A nanobody against the helix and strand surface of a UPF0033 domain

The surface considered here is made of a helix and neighbouring strands, and it mixes charged side chains with hydrophobic ones. It belongs to the target, a UPF0033 domain-containing protein from Thermosynechococcus, and the binder is a nanobody of 125 residues.

Target sequence: METLDLRGTPCPLNFVRTKLRLQQLPPQQPLEVWLDAGEPIEQVPDSLRMAGYEVLRIEPRQDYFALQVQRPA

Starting nanobody: QVQLVESGGGSVQAGGSLRLSCAASGKISRQYIVGWFRQAPGKEREGVAALRVSSGSTYYADSVKGRFTVSLDNAKNTVYLQMNSLKPEDTALYYCAALYMTLNPNINVEEYTYWGQGTQVTVSA

The two are predicted to dock like this:
Amino acid sequence: METLDLRGTPCPLNFVRTKLRLQQLPPQQPLEVWLDAGEPIEQVPDSLRMAGYEVLRIEPRQDYFALQVQRPA
Amino acid sequence: QVQLVESGGGSVQAGGSLRLSCAASGKISRQYIVGWFRQAPGKEREGVAALRVSSGSTYYADSVKGRFTVSLDNAKNTVYLQMNSLKPEDTALYYCAALYMTLNPNINVEEYTYWGQGTQVTVSA
Repeated sequence: METLDLRGTPCPLNFVRTKLRLQQLPPQQPLEVWLDAGEPIEQVPDSLRMAGYEVLRIEPRQDYFALQVQRPA
Repeated sequence: QVQLVESGGGSVQAGGSLRLSCAASGKISRQYIVGWFRQAPGKEREGVAALRVSSGSTYYADSVKGRFTVSLDNAKNTVYLQMNSLKPEDTALYYCAALYMTLNPNINVEEYTYWGQGTQVTVSA
């Protein structure tokens, strides 16, 4: 699974970068994105859902969050 | 991190109703699943009901379907469990819990990250 580290990247740039990377992947190919707590994890998943991407999983890590997201079929 | 505090437990006769509250410190994340669990003496903790905050979707254990309703009041940062038609077998310590969303349906106690301390519900015959 490809990983994109966006810790330290503020909204909305973290969302824009996630979208750009997803557009380079085949449909239904998961991308794991690392996001900070706070605004990034609270807002980026909703923004991706509104843009039509599939949020598969949010996994808390010790000091960040791992978001799994993909383009739909 | 979220801190969860349950309230509303007590004693009630069979057929009665209680409403449990789970107050959260700060706002409840839209990315949470919030669940209610219970543990009767000598039994394992089991899932009762859950609510996915982002969609409002709910789950219920078969043993409580049609009798219990889980809901969320965002303005109060509080999740409720309305328990109707209570039976003696509903007697347990009831816990509120939360986790960030996963693909797996919320049927596993081990997946929940944040837990309250519990509130006792006792249903007499």

The helical part of the site comprises target Ile41, Glu42, Pro45, Asp46 and Arg49, and the strands supply Val55, Leu56, Arg57, Ile58, Pro60 and Phe65. Nanobody residues are numbered sequentially, without an antibody numbering scheme. Every structure, and every gain or loss in binding, is a computational estimate rather than a measurement. Each candidate is made from the running best, initially the starting nanobody, for which no reliable bound arrangement is predicted.

The first candidate combines Ser54 to Trp in CDR2 with Met101 to Asp in CDR3, and predicted binding rises. A defined complex now appears, in which Trp54 lies against target Arg49, while Asp101 forms a salt bridge with the same arginine and a main-chain hydrogen bond with the backbone of target Ile58. An aromatic ring and a carboxylate are natural partners for arginine, although this candidate cannot divide the credit between them. Both mutations are carried forward.

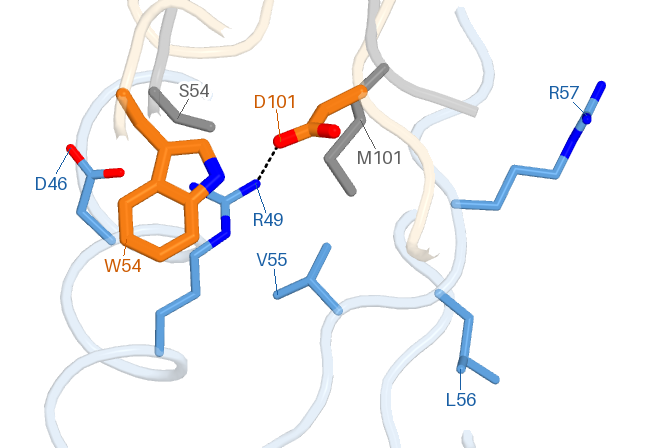
Ser54 to Trp and Met101 to Asp near target Asp46, Arg49 and Val55 to Arg57, with old side chains in gray, new ones in orange and target residues in blue. In every panel, a dashed line is a polar contact in that particular model; the text follows the consensus of the predictions, so the two can differ.

With Asp101 to Tyr, the nanobody is a far weaker predicted binder than the running best. The aspartate pairs with target Arg49, whereas the tyrosine variant has no dependable placement. Since the original methionine is also large and uncharged, a compact acid seems to suit this position, and Asp101 stays.

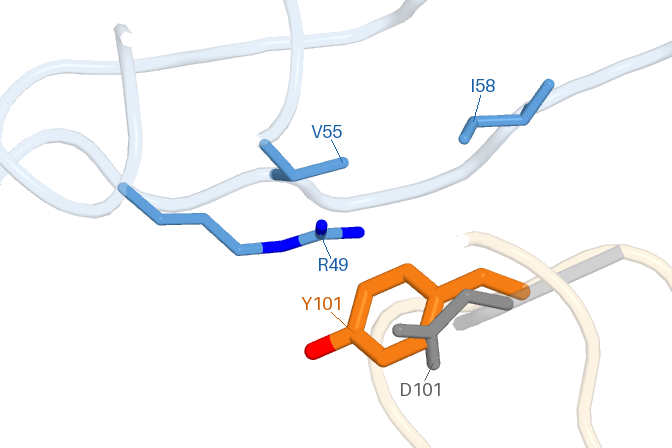
Asp101 to Tyr, overlaid on the earlier complex, with target Arg49, Val55 and Ile58.

The computed effect of Tyr32 to Leu in CDR1 is strongly positive. Neither side chain makes a lasting contact with the target, but the backbone of nearby binder Arg30 gains a hydrogen bond to target Glu42. The benefit is probably indirect, with the smaller leucine letting the loop settle against the helix. This candidate becomes the running best.

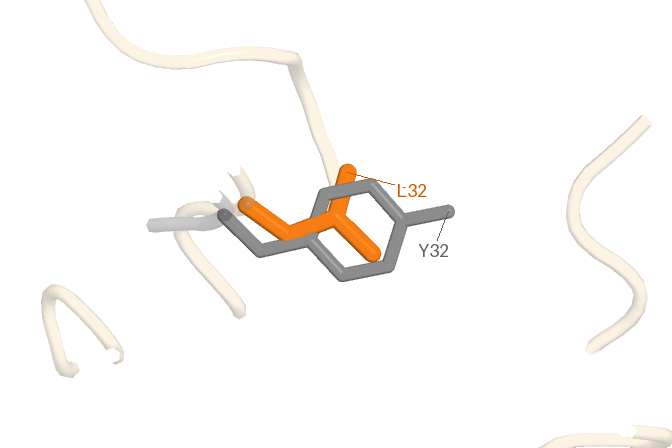
Tyr32 to Leu, with no target residue close enough to be drawn.

When Tyr100 in CDR3 is changed to Arg, modelled binding drops sharply. The tyrosine rests on target Ile58, Pro60 and Phe65, and with arginine the complex is no longer well defined. A flexible, charged side chain is presumably a poor cover for this hydrophobic patch, so Tyr100 is retained.

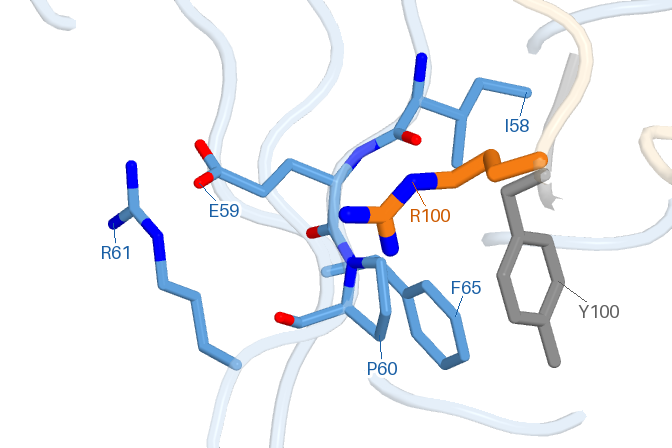
Tyr100 to Arg, overlaid on the earlier complex, with target Ile58 to Arg61 and Phe65.

A nanobody carrying Arg30 to Met in CDR1 is expected to bind much more weakly than the running best. Arg30 forms a salt bridge with target Asp46 as well as its backbone bond to Glu42, while methionine only grazes these residues. The loss of a positive charge beside the acidic part of the helix is the likely cause, and the mutation is discarded.

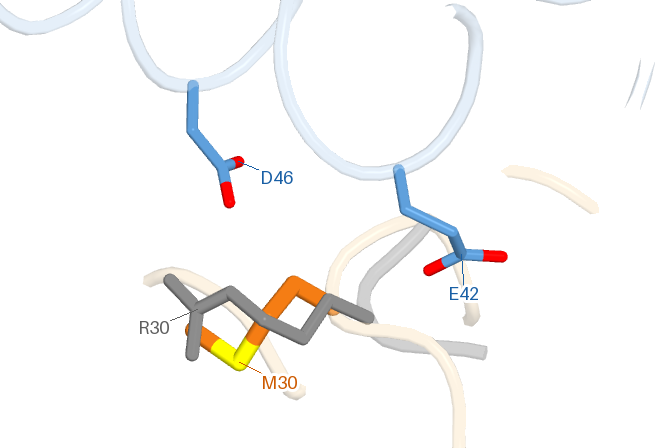
Arg30 to Met beside target Glu42 and Asp46.

The effect of Thr102 to Glu in CDR3 on predicted binding is strongly negative. Threonine makes only glancing contact with target Leu56 and Arg57, yet glutamate leaves the nanobody without a settled position. An acid might seem a good match for Arg57, but a nearby opposite charge does not guarantee a salt bridge, and the cost of shedding water may outweigh any attraction. The running best is unchanged.

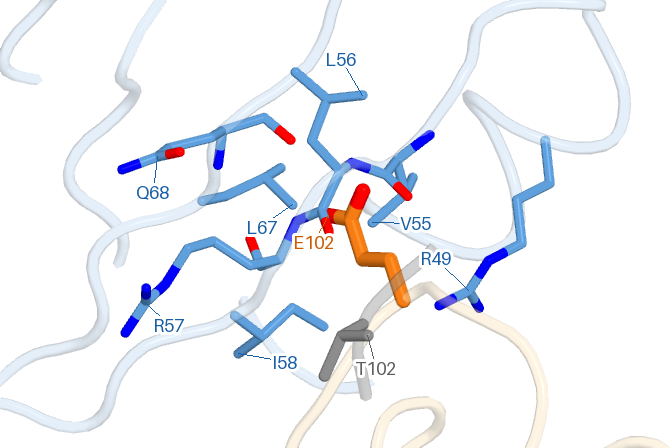
Thr102 to Glu, overlaid on the earlier complex, with target residues including Arg49 and Val55 to Ile58.

Mutating Thr102 to Ile raises binding in the model. The marginal contact of threonine gives way to close packing against target Arg57. Isoleucine keeps the branched shape of threonine while adding nonpolar surface, which plausibly suits the hydrocarbon stem of the arginine. Ile102 joins the running best.

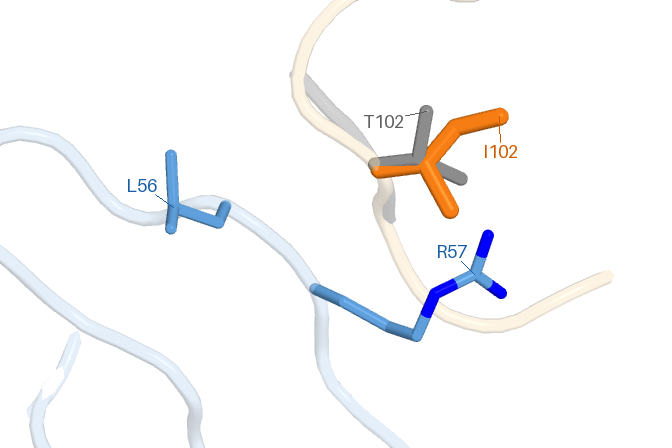
Thr102 to Ile beside target Leu56 and Arg57.

With Leu103 to Val in CDR3, the candidate is a weaker predicted binder than the running best. Both residues lie against target Leu56 and share a main-chain hydrogen bond with it. The difference appears in CDR1, where the bonds from binder Arg30 to target Glu42 and from binder Gln31 to the backbone of target Ile41 are lost. The shorter side chain may shift how the whole nanobody sits, and Leu103 is kept.

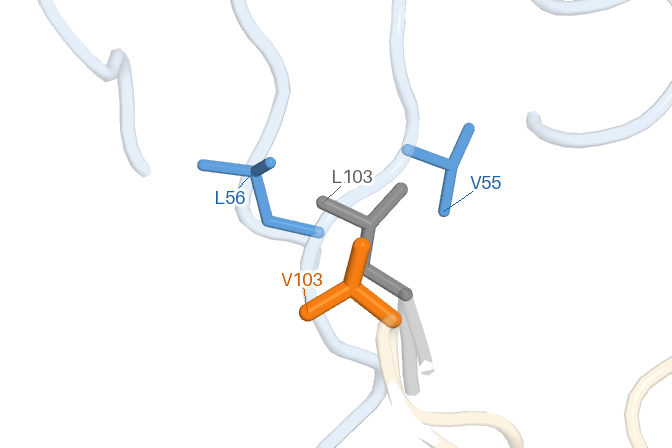
Leu103 to Val beside target Val55 and Leu56.

Together, Tyr100 to Ile and Leu103 to Lys have a large negative effect on computed binding. The original residues cover the patch around target Ile58 and the side chain of target Leu56, respectively, and the double mutant has no reliable bound arrangement. Removing the ring or placing a charge against a leucine could each be responsible. Neither mutation is adopted.

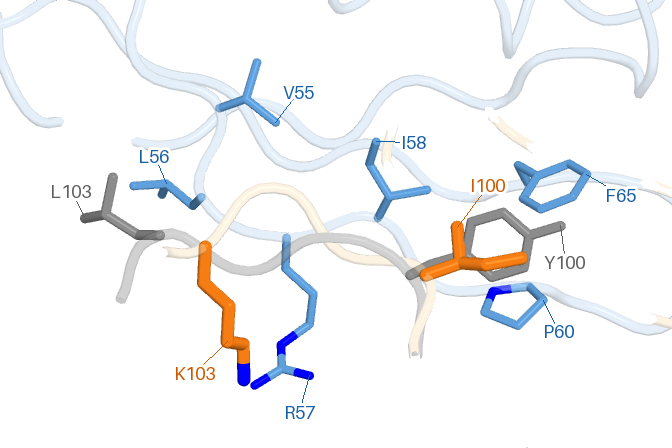
Tyr100 to Ile and Leu103 to Lys, overlaid on the earlier complex, with target Val55 to Ile58, Pro60 and Phe65.

On changing Ile102 to Tyr, predicted binding falls steeply. Tyrosine still lies against target Arg57, but binder Gln31 loses its hydrogen bond to the backbone of target Ile41. The bulky ring may be accommodated at the expense of the fit on the helix, although the contacts do not fully explain so large a fall. Ile102 remains.

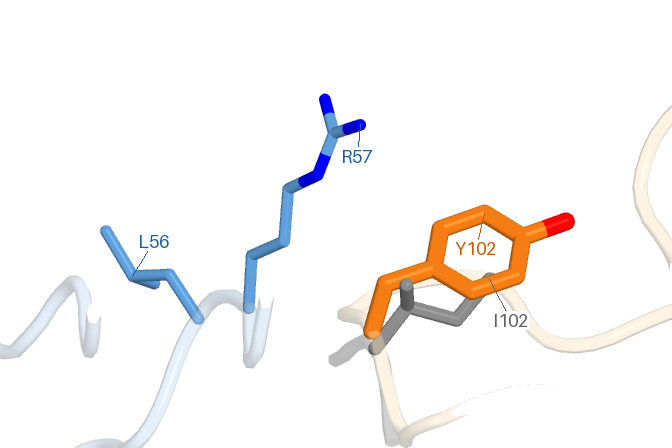
Ile102 to Tyr beside target Leu56 and Arg57.

The candidate with Tyr114 to His in CDR3 is expected to bind less well than the running best. Tyrosine just brushes target Pro60, and histidine makes no persistent contact. So light a contact is an incomplete explanation, and the larger ring may also help support the loop. The tyrosine is kept.

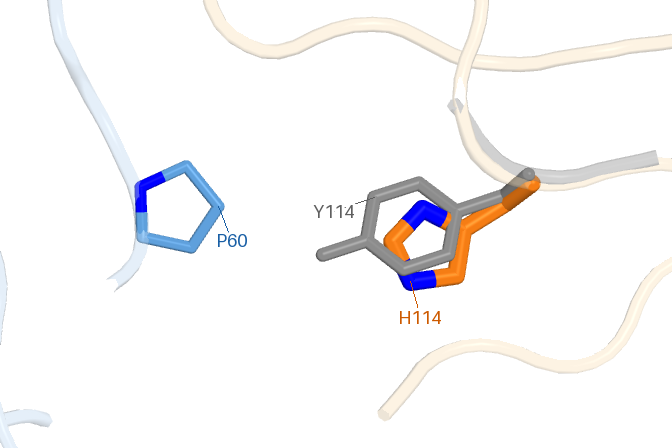
Tyr114 to His near target Pro60.

The modelled effect of Gln31 to Leu in CDR1, combined with Glu111 to Ile in CDR3, is strongly negative. Gln31 hydrogen-bonds to the backbone of target Ile41 and Glu42 and to Asp46 and Arg49, while resting against Pro45 and Ile58. Glu111 has no stable target contact, and the double mutant lacks a defined complex. Leucine cannot reproduce the bonds of an amide, making position 31 the likelier cause, but the mutations are not separated and both are dropped.

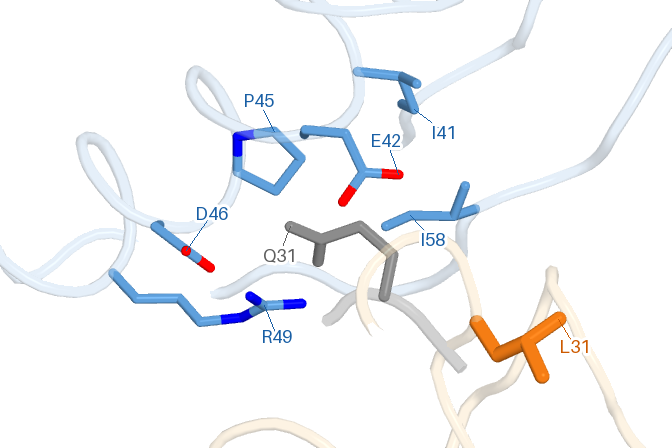
Gln31 to Leu, overlaid on the earlier complex, with target Ile41, Glu42, Pro45, Asp46, Arg49 and Ile58.

Replacing Ile102 with His lowers predicted binding. Contact with target Arg57 survives, but the bonds from binder Arg30 to target Glu42 and from binder Gln31 to the backbone of target Ile41 disappear. As with tyrosine, a ring here seems to disturb the distant CDR1 contacts, and isoleucine is again retained.

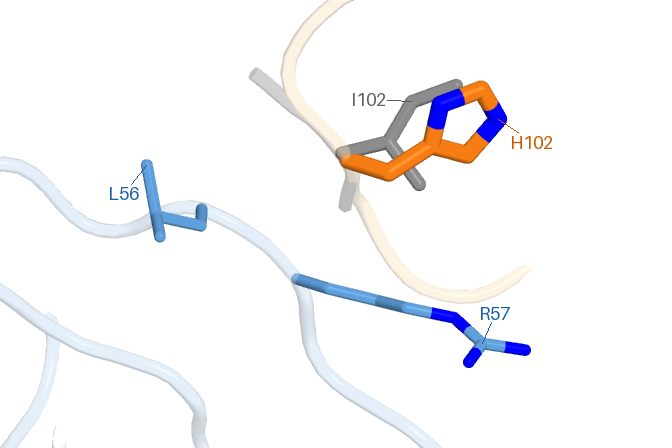
Ile102 to His beside target Leu56 and Arg57.

With Trp54 to Ser, which restores the starting residue, the nanobody is a weaker computed binder than the running best. Tryptophan lies against target Arg49, whereas serine scarcely reaches Arg49 or Asp46, and a new contact between binder Gln31 and target Ile41 does not compensate. This reversion shows that Trp54 makes its own contribution in the model, probably by covering the arginine with its broad ring. It stays in place.

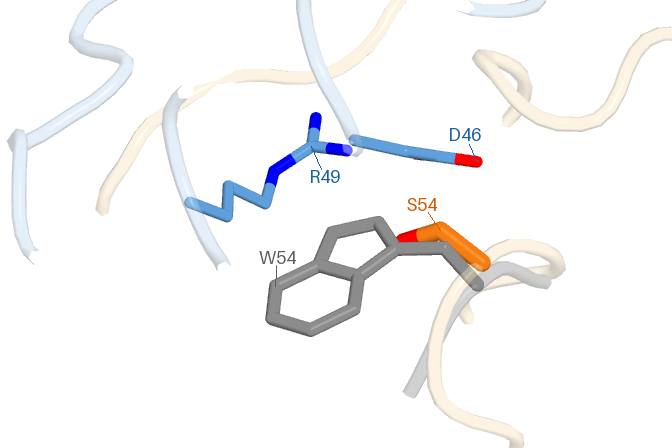
Trp54 to Ser near target Asp46 and Arg49.

The effect of Tyr100 to Leu on predicted binding is large and negative. Leucine meets the same target residues, Ile58, Pro60 and Phe65, but the bonds from binder Arg30 to target Glu42 and from binder Gln31 to the backbone of target Ile41 are lost. Hydrophobicity alone thus appears insufficient, and the size and flatness of tyrosine may help orient the nanobody. The mutation is not kept.

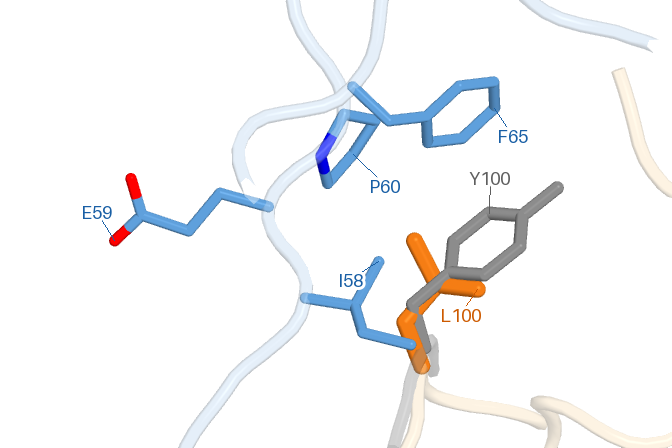
Tyr100 to Leu beside target Ile58 to Pro60 and Phe65.

When Arg30 becomes Lys, binding is predicted to drop. Lysine preserves both the backbone bond to target Glu42 and the salt bridge with target Asp46, so the contacts do not explain the difference. The milder penalty than with methionine suggests that charge matters most, with the broader guanidinium group of arginine adding a further advantage. Arg30 is retained.

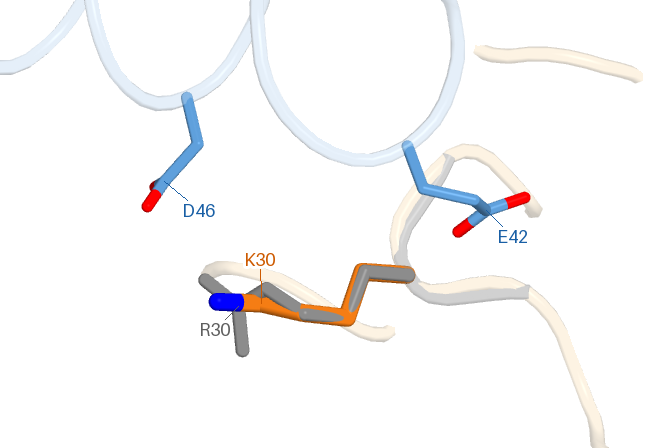
Arg30 to Lys beside target Glu42 and Asp46.

A candidate bearing Gln31 to Tyr is expected to bind far more weakly than the running best. In place of the glutamine's hydrogen-bond network along the target helix, there is no trustworthy complex at all. A rigid ring probably cannot fit where the slender amide both donates and accepts bonds, and the mutation is discarded.

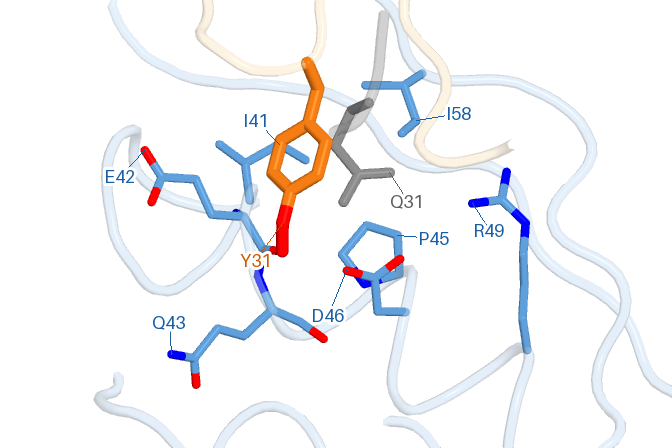
Gln31 to Tyr, overlaid on the earlier complex, with target residues including Ile41, Glu42, Pro45, Asp46 and Arg49.

The best design overall carries Tyr32 to Leu, Ser54 to Trp, Met101 to Asp and Thr102 to Ile. It is predicted to bind far better than the starting nanobody, through an interface that is modelled with confidence.

Final nanobody: QVQLVESGGGSVQAGGSLRLSCAASGKISRQLIVGWFRQAPGKEREGVAALRVWSGSTYYADSVKGRFTVSLDNAKNTVYLQMNSLKPEDTALYYCAALYDILNPNINVEEYTYWGQGTQVTVSA

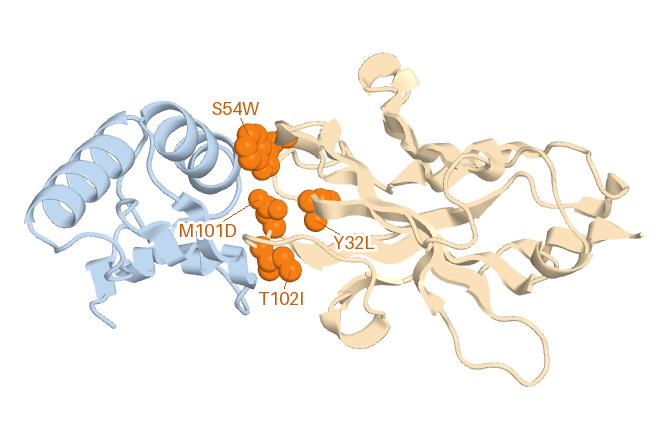
The whole final complex, with the target in pale blue, the nanobody in pale orange and side chains that differ from the start as orange spheres.

On the target helix, the predictions favor polar partners from CDR1: a positive charge at binder position 30 for Asp46, preferably arginine, and the amide of Gln31 at the centre of the hydrogen-bond network. Binder Ser29, which is not varied, also bonds to target Glu42, and leucine is preferred to tyrosine at position 32, just outside the interface. Target Arg49 is best served by a compact acid at binder position 101 and a large aromatic ring at 54.

On the strands, the predictions favor main-chain bonds from binder positions 101 and 103, together with well-fitted nonpolar surface. This means Tyr100 over target Ile58, Pro60 and Phe65, Ile102 against Arg57, and Leu103 against Leu56, with Tyr114 kept at the margin. They disfavor arginine or leucine at 100, an acid or a ring at 102, a shorter side chain at 103, and loss of the charge at 30 or the amide at 31. Keeping a local contact is not enough, since several CDR3 mutations do so while CDR1 loses hydrogen bonds to the helix.